Q: Which surface of the target does this binder cover? The target is the PINc domain of PhoH2 from Mycolicibacterium smegmatis.

Target sequence: RTYVLDTSVLLSDPWACTRFAEHEVVVPLVVISELEAKRHHHELGWFARQALRMFDDMRLEHGRLDQPVPVGTQGGTLHVELNHSDPSVLPAGFRNDSNDARILTVAANLAAEGKHVTLVSKDIPLRV

Starting 92-residue minibinder: SYMRELMRIISRNKSPRIGLMLLFEFETPKEIGLTINLYAEESLIPEAMRAMRKIVRAFEKKLDEYGFDAVLSDARVDGRVVIASFNLREKQ

Structure prediction before any mutation:
Amino acid sequence: RTYVLDTSVLLSDPWACTRFAEHEVVVPLVVISELEAKRHHHELGWFARQALRMFDDMRLEHGRLDQPVPVGTQGGTLHVELNHSDPSVLPAGFRNDSNDARILTVAANLAAEGKHVTLVSKDIPLRV
Amino acid sequence: SYMRELMRIISRNKSPRIGLMLLFEFETPKEIGLTINLYAEESLIPEAMRAMRKIVRAFEKKLDEYGFDAVLSDARVDGRVVIASFNLREKQ
Repeated sequence: RTYVLDTSVLLSDPWACTRFAEHEVVVPLVVISELEAKRHHHELGWFARQALRMFDDMRLEHGRLDQPVPVGTQGGTLHVELNHSDPSVLPAGFRNDSNDARILTVAANLAAEGKHVTLVSKDIPLRV
Repeated sequence: SYMRELMRIISRNKSPRIGLMLLFEFETPKEIGLTINLYAEESLIPEAMRAMRKIVRAFEKKLDEYGFDAVLSDARVDGRVVIASFNLREKQ
């Protein structure tokens, strides 16, 4: 299975990419940008920095993240998705210029390639 | 954005002590399942069930505004999780 994580998942659990067993985890590039935008956020900054640090550590270990790298202990993989941005695959009701739509578009494009895709979203933690 | 509106519906209708996972499952780009998971301690499950009923009705209306016929395909409690799932079908 392929799991696409939105920003809220990483803001609630910075290490979420390691928790999907043998499955493929995909983080759209726009999610990285949203984490960067939250780096100094009063309530969310710590979570954003931990997630970005994890990605930085993985990039240092594996060289690049735009290709799958191993994560977790069960054969799972992670990559940051730089492409799959064609909005025409997405139902019209979900198309717009928002980051939400860009993330959903990545999921839809991966599904158009024949992958079984789940986009995961969570509420933002109130206290951690 | 549609995600922010959906999340606002959820947050207005549940206690902060009830957790959320929202899932969009793609069989194809146009065959979308939408699942709402509410996570709660056992003592809060009745509250989570009441919240879910409000959320489901509001989601049906909101998804209709986005051009979907949202058909409820599952509604159940599994341990500490209250679950509702929609099959989304694009209108015309």

A: It covers a largely hydrophobic helical patch, including target F94, L104 and A108, and the neighbouring strand from V117 to K122, which pairs with the binder's first strand. All structures and outcomes here are computed, not measured. Each design is compared with the reference, the best one so far.

Q: What does L20->S + Y66->H do?

A: Binder L20, in the first strand, rests against target D123, while Y66, in the second helix, grazes target G93. Predicted affinity falls. The serine hydrogen-bonds to D123 and the histidine stays peripheral, so the local contacts offer no clear explanation.

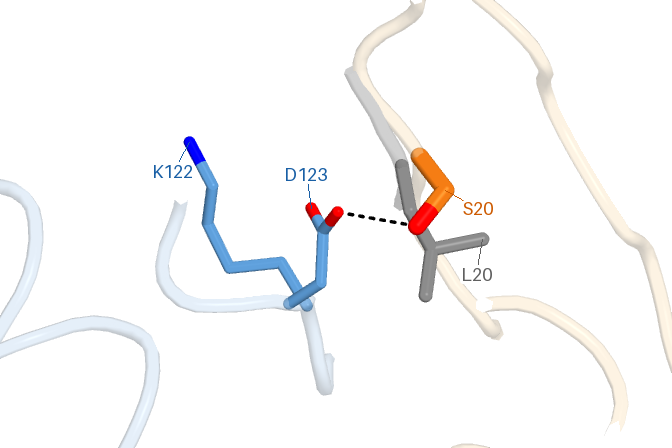
L20->S near target K122 and D123, with the old side chain gray, the new one orange and target residues blue. In every panel, a dashed line is a polar contact in that particular model; the discussion ignores those that don't recur across predictions.

Q: And I32->R + E90->Y?

A: Binder I32, in the second strand, covers target P91 and F94. E90, in the fourth, touches P91 and hydrogen-bonds to target A92's backbone. This design is far less likely to bind, by the model. Arginine finds no stable contact, and tyrosine keeps only P91. Losing hydrophobic cover, the hydrogen bond or both may be responsible.

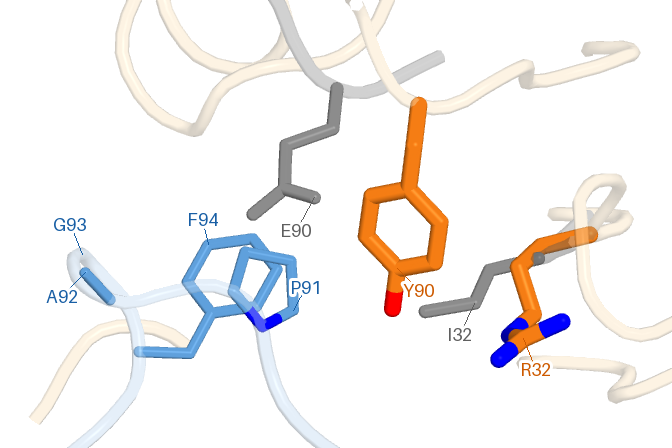
I32->R + E90->Y beside target P91, A92 and F94.

Q: What about M21->V + F26->V in the first strand?

A: Binder M21 lies against target V120 and K122, and F26 against target L104, A107, A108 and A111. Predicted affinity holds steady. Their packing shrinks to K122 and A111 respectively, but position 26 keeps its backbone bond to target V117, which may matter more than bulk.

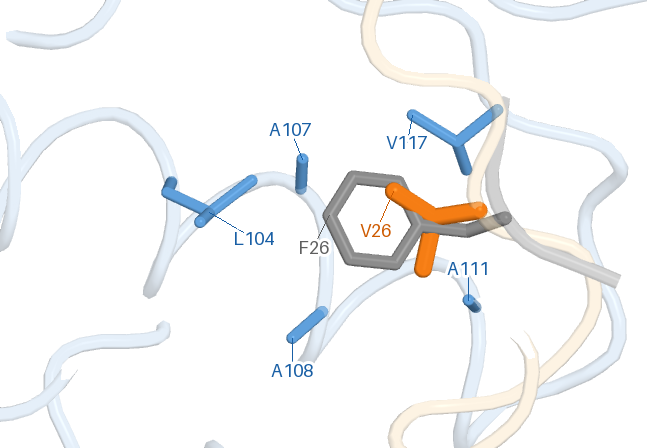
F26->V among target L104, A107, A108, A111 and V117.

Q: How does L20->G + M21->E fare?

A: The original pair touches target D123, V120 and K122. Binding is about as likely, by the model. Glycine forms a backbone bond with D123 and glutamate retains methionine's contacts, plausibly an even trade.

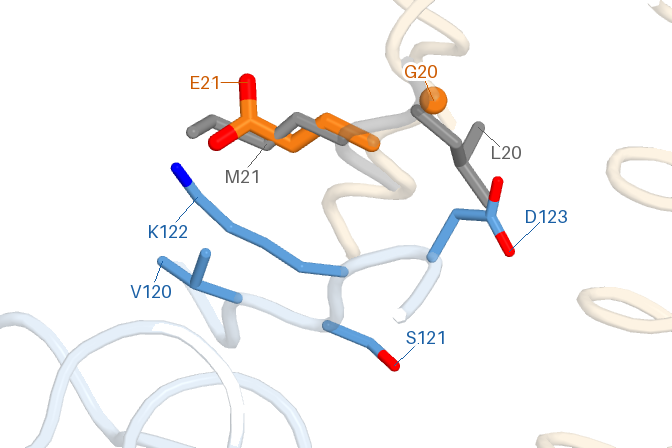
L20->G + M21->E along target V120 to D123.

Q: And M21->S + P29->F?

A: Binder M21 covers target V120 and K122, while loop residue P29 nestles among target V89, A108, A111 and A112. Predicted affinity falls sharply. Serine hardly reaches the target, and phenylalanine loses A111. The site may prefer compact proline, though neither replacement is tested alone.

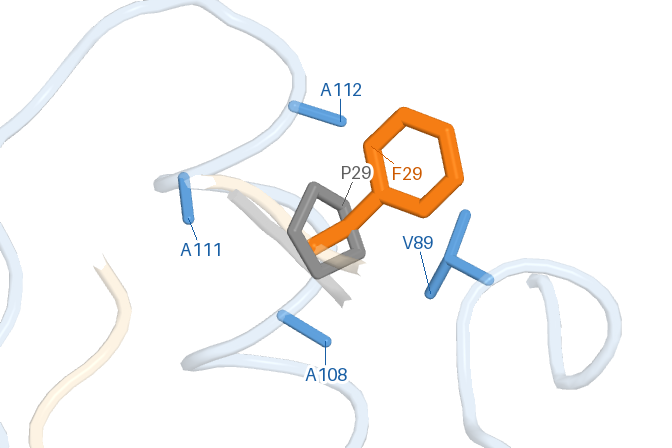
P29->F against target V89, A108, A111 and A112.

Q: What happens with M7->Y + L20->G?

A: Binder M7, in the first helix, touches target S121, and L20 touches target D123. The pair is expected to hurt badly. Tyrosine hydrogen-bonds to the target backbone from S121 to D123, and glycine bonds to D123. Packing on target V120 and A111 is lost elsewhere, perhaps because the binder's strand shifts.

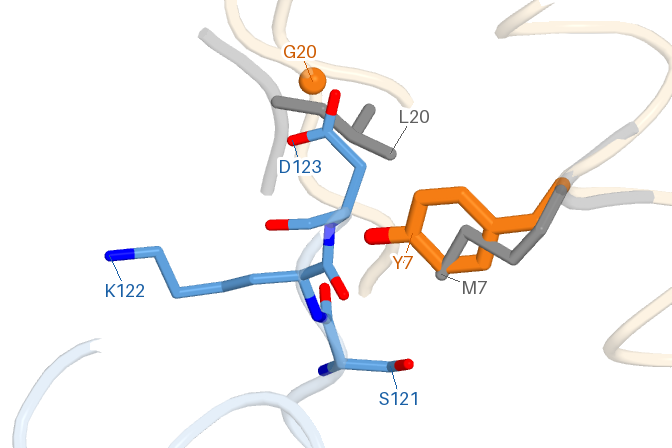
M7->Y + L20->G beside target S121, K122 and D123.

Q: What of M21->E + T28->S + F68->I?

A: Binder M21 meets target V120 and K122, T28 skims target A111, and third-strand F68 covers target P91 and F94. By the model, binding becomes less likely. Glutamate gains a salt bridge to K122 and serine changes little, but isoleucine loses P91. Binder F24 and I32 also leave F94, so a looser hydrophobic cluster is a possible cause.

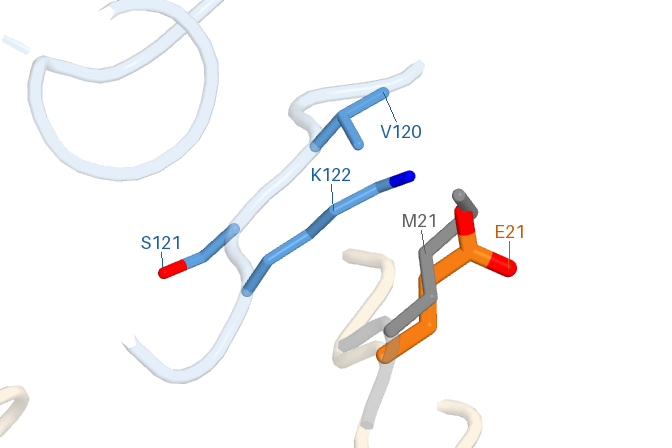
M21->E near target V120, S121 and K122.

Q: And Y2->K + M7->D, both in the first helix?

A: Binder Y2 contacts target F94, D100, A101 and L104, and M7 contacts target S121. Predicted affinity barely moves. Lysine bonds to target G93's backbone, and aspartate has no lasting partner. Binder M3 now reaches L104, possibly compensating.

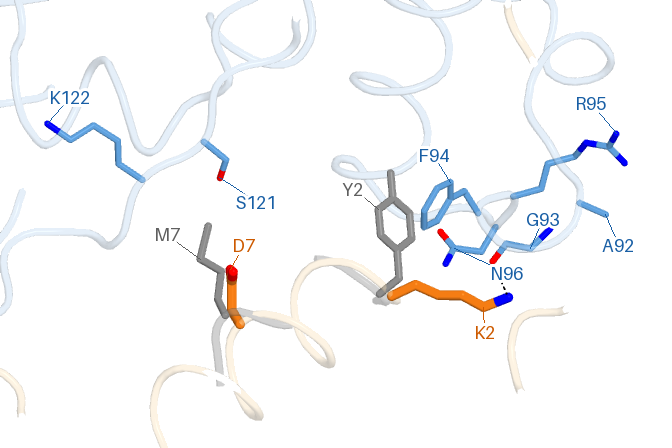
Y2->K + M7->D with target G93, F94 and S121.

Q: What does G19->E + M21->E give?

A: In the binder's first strand, G19 brushes target D123 and M21 lies on target V120 and K122. Predicted affinity rises slightly, and this becomes the reference, carrying both glutamates forward. Each touches the target only lightly. Their negative charge may suit K122, but the contacts don't settle it.

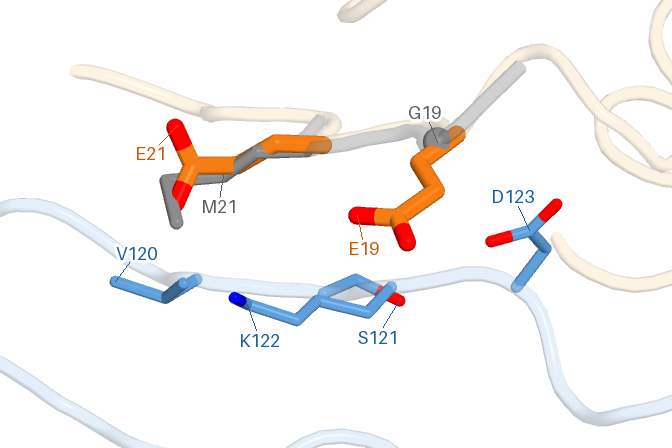
G19->E + M21->E along target V120 to D123.

Q: How about M7->E + L22->S + L88->V?

A: Binder M7 now touches target S121 and K122, L22 pairs its backbone with S121, and fourth-strand L88 touches target F94. Modelled affinity falls steeply. The binder cannot be placed reliably, so there are no new contacts to interpret. Removing this much hydrophobic bulk might disturb its fold.

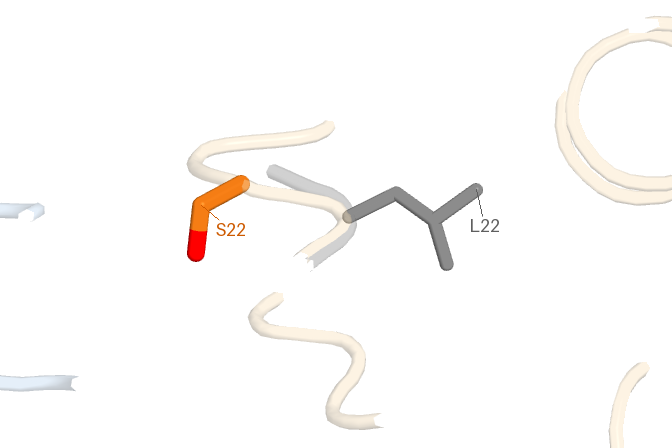
L22->S, with the old binder overlaid on the new pose and no target residue close enough to draw.

Q: And L20->N + K30->Y?

A: Binder L20 touches and hydrogen-bonds to target D123. Loop residue K30 bonds to target L90's backbone and rests on P91, near the target's like-charged R95. The model makes binding much less likely. Asparagine keeps only the packing, tyrosine merely skims the surface, and binder F24 loses target F94. Any of these losses could contribute.

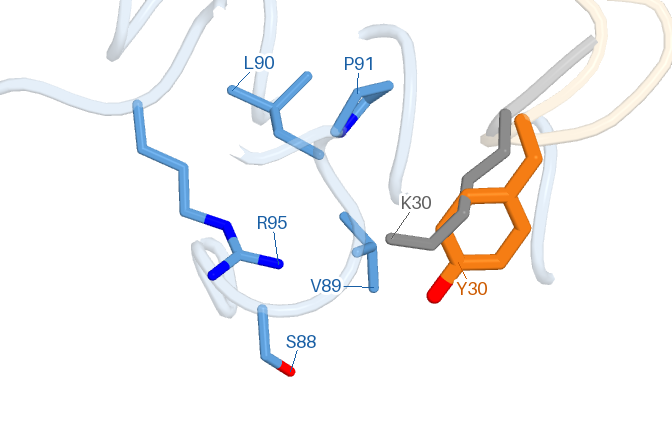
K30->Y near target S88 to P91 and R95.

Q: What comes of Y2->Q + M7->Y?

A: Binder Y2 sits against target F94, D100, A101 and L104, and M7 against target S121 and K122. The pair is expected to help, and both replacements enter the reference. Glutamine hydrogen-bonds to target G93 and N96, tyrosine to S121, and binder E21 gains a salt bridge to K122. These polar links may explain the gain. The same tyrosine appeared in a much poorer design, so its setting seems to matter.

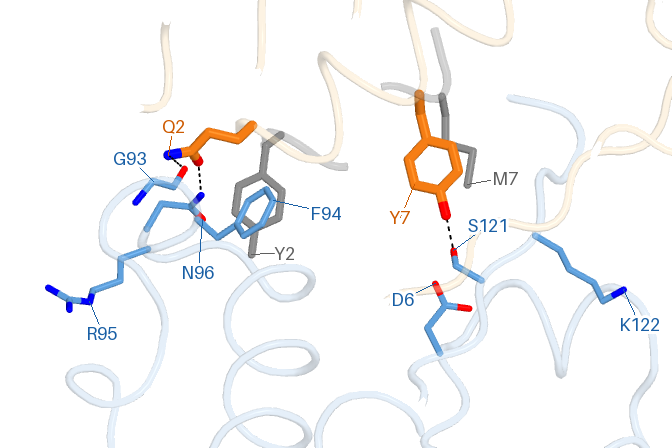
Y2->Q + M7->Y with target G93, F94, N96 and S121.

Q: What about Q2->L + Y7->L + N37->D?

A: Binder Q2 and Y7 make those hydrogen bonds, while second-strand N37 has no consistent target partner. Predicted affinity is essentially unchanged. Binder L2 rests on target F94, L7 hardly reaches target S121, and D37 stays unengaged. A new salt bridge from binder E19 to target R127 may offset the lost bonds.

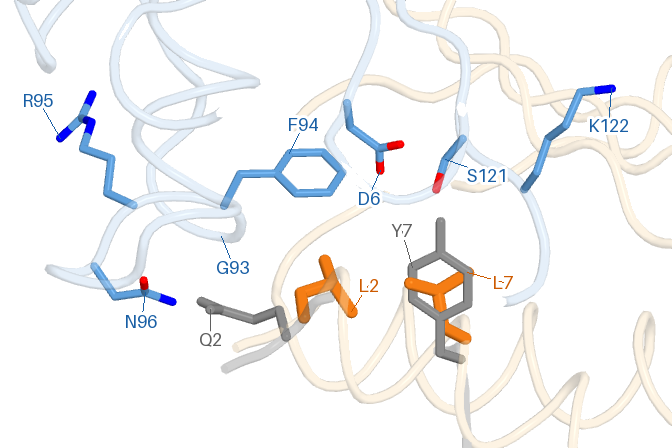
Q2->L + Y7->L with target F94, N96 and S121.

Q: And Y7->W + K91->A?

A: Binder Y7 bonds to target S121, while K91, in the tail, makes no regular contact. These replacements are expected to hurt. Tryptophan spreads over target S121, K122, D123 and L126 without that hydrogen bond, and alanine adds no contact. The missing bond or an indirect effect of alanine could be the cost.

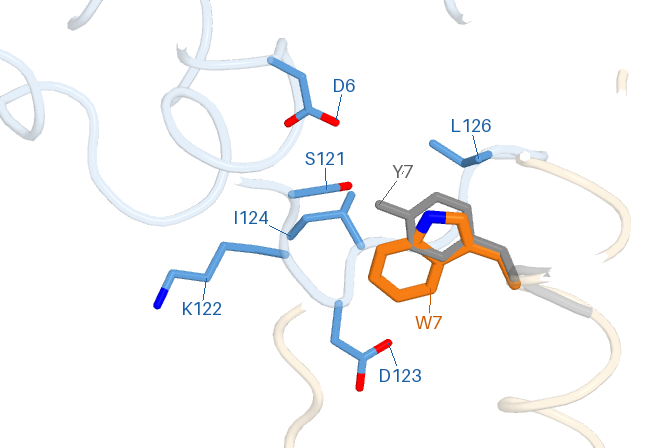
Y7->W against target S121, K122, D123 and L126.

Q: How does Q2->L + Y7->W + L20->G do?

A: Binder Q2 bonds to target G93 and N96, Y7 bonds to target S121, and L20 leans on target D123. There is a slight rise in predicted affinity, making this the reference. Leucine touches target F94, tryptophan now both packs and hydrogen-bonds to S121, and glycine pairs with D123's backbone. Glycine may make room for the larger ring, though no replacement can be credited alone.

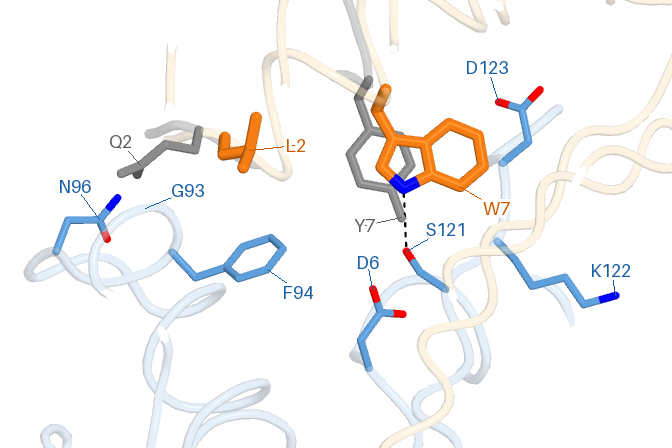
Q2->L + Y7->W with target F94 and S121 to D123.

Q: Which design is best overall?

A: That last one, with predicted affinity far above the start and a confidently modelled interface. It carries Y2->L + M7->W + G19->E + L20->G + M21->E.

Final sequence: SLMRELWRIISRNKSPRIEGELLFEFETPKEIGLTINLYAEESLIPEAMRAMRKIVRAFEKKLDEYGFDAVLSDARVDGRVVIASFNLREKQ

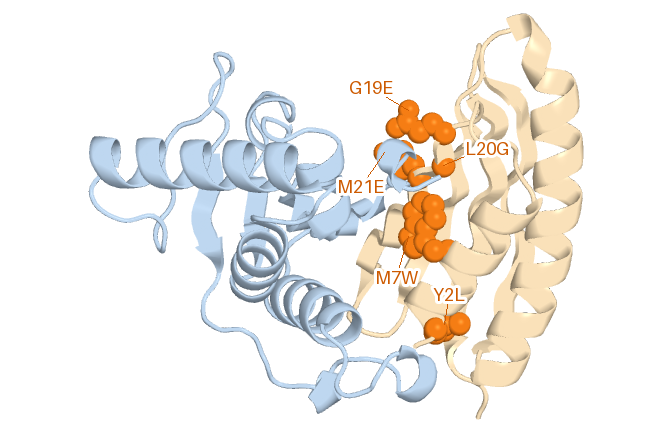
The final complex, with the target pale blue, the binder pale orange and side chains that differ from the start as orange spheres.

Q: So what does this target want from a binder?

A: The predictions favor a strand whose backbone, at binder positions 20, 22, 24 and 26, pairs with target D123, S121, L119 and V117. They favor hydrophobic binder F24, I32, F68 and L88 around target F94, and compact binder P29 against the target's alanines. Glutamates at binder 19 and 21 complement target K122, and tryptophan at 7 does best alongside glycine at 20 and leucine at 2. Binder position 2 otherwise tolerates varied chemistry, and 26 accepts valine.

Judging from combined replacements, they disfavor charged or smaller side chains in the cluster around target F94, and aromatic rings at binder 29 or 30. Extra hydrogen bonds do not ensure a predicted gain when packing is lost elsewhere.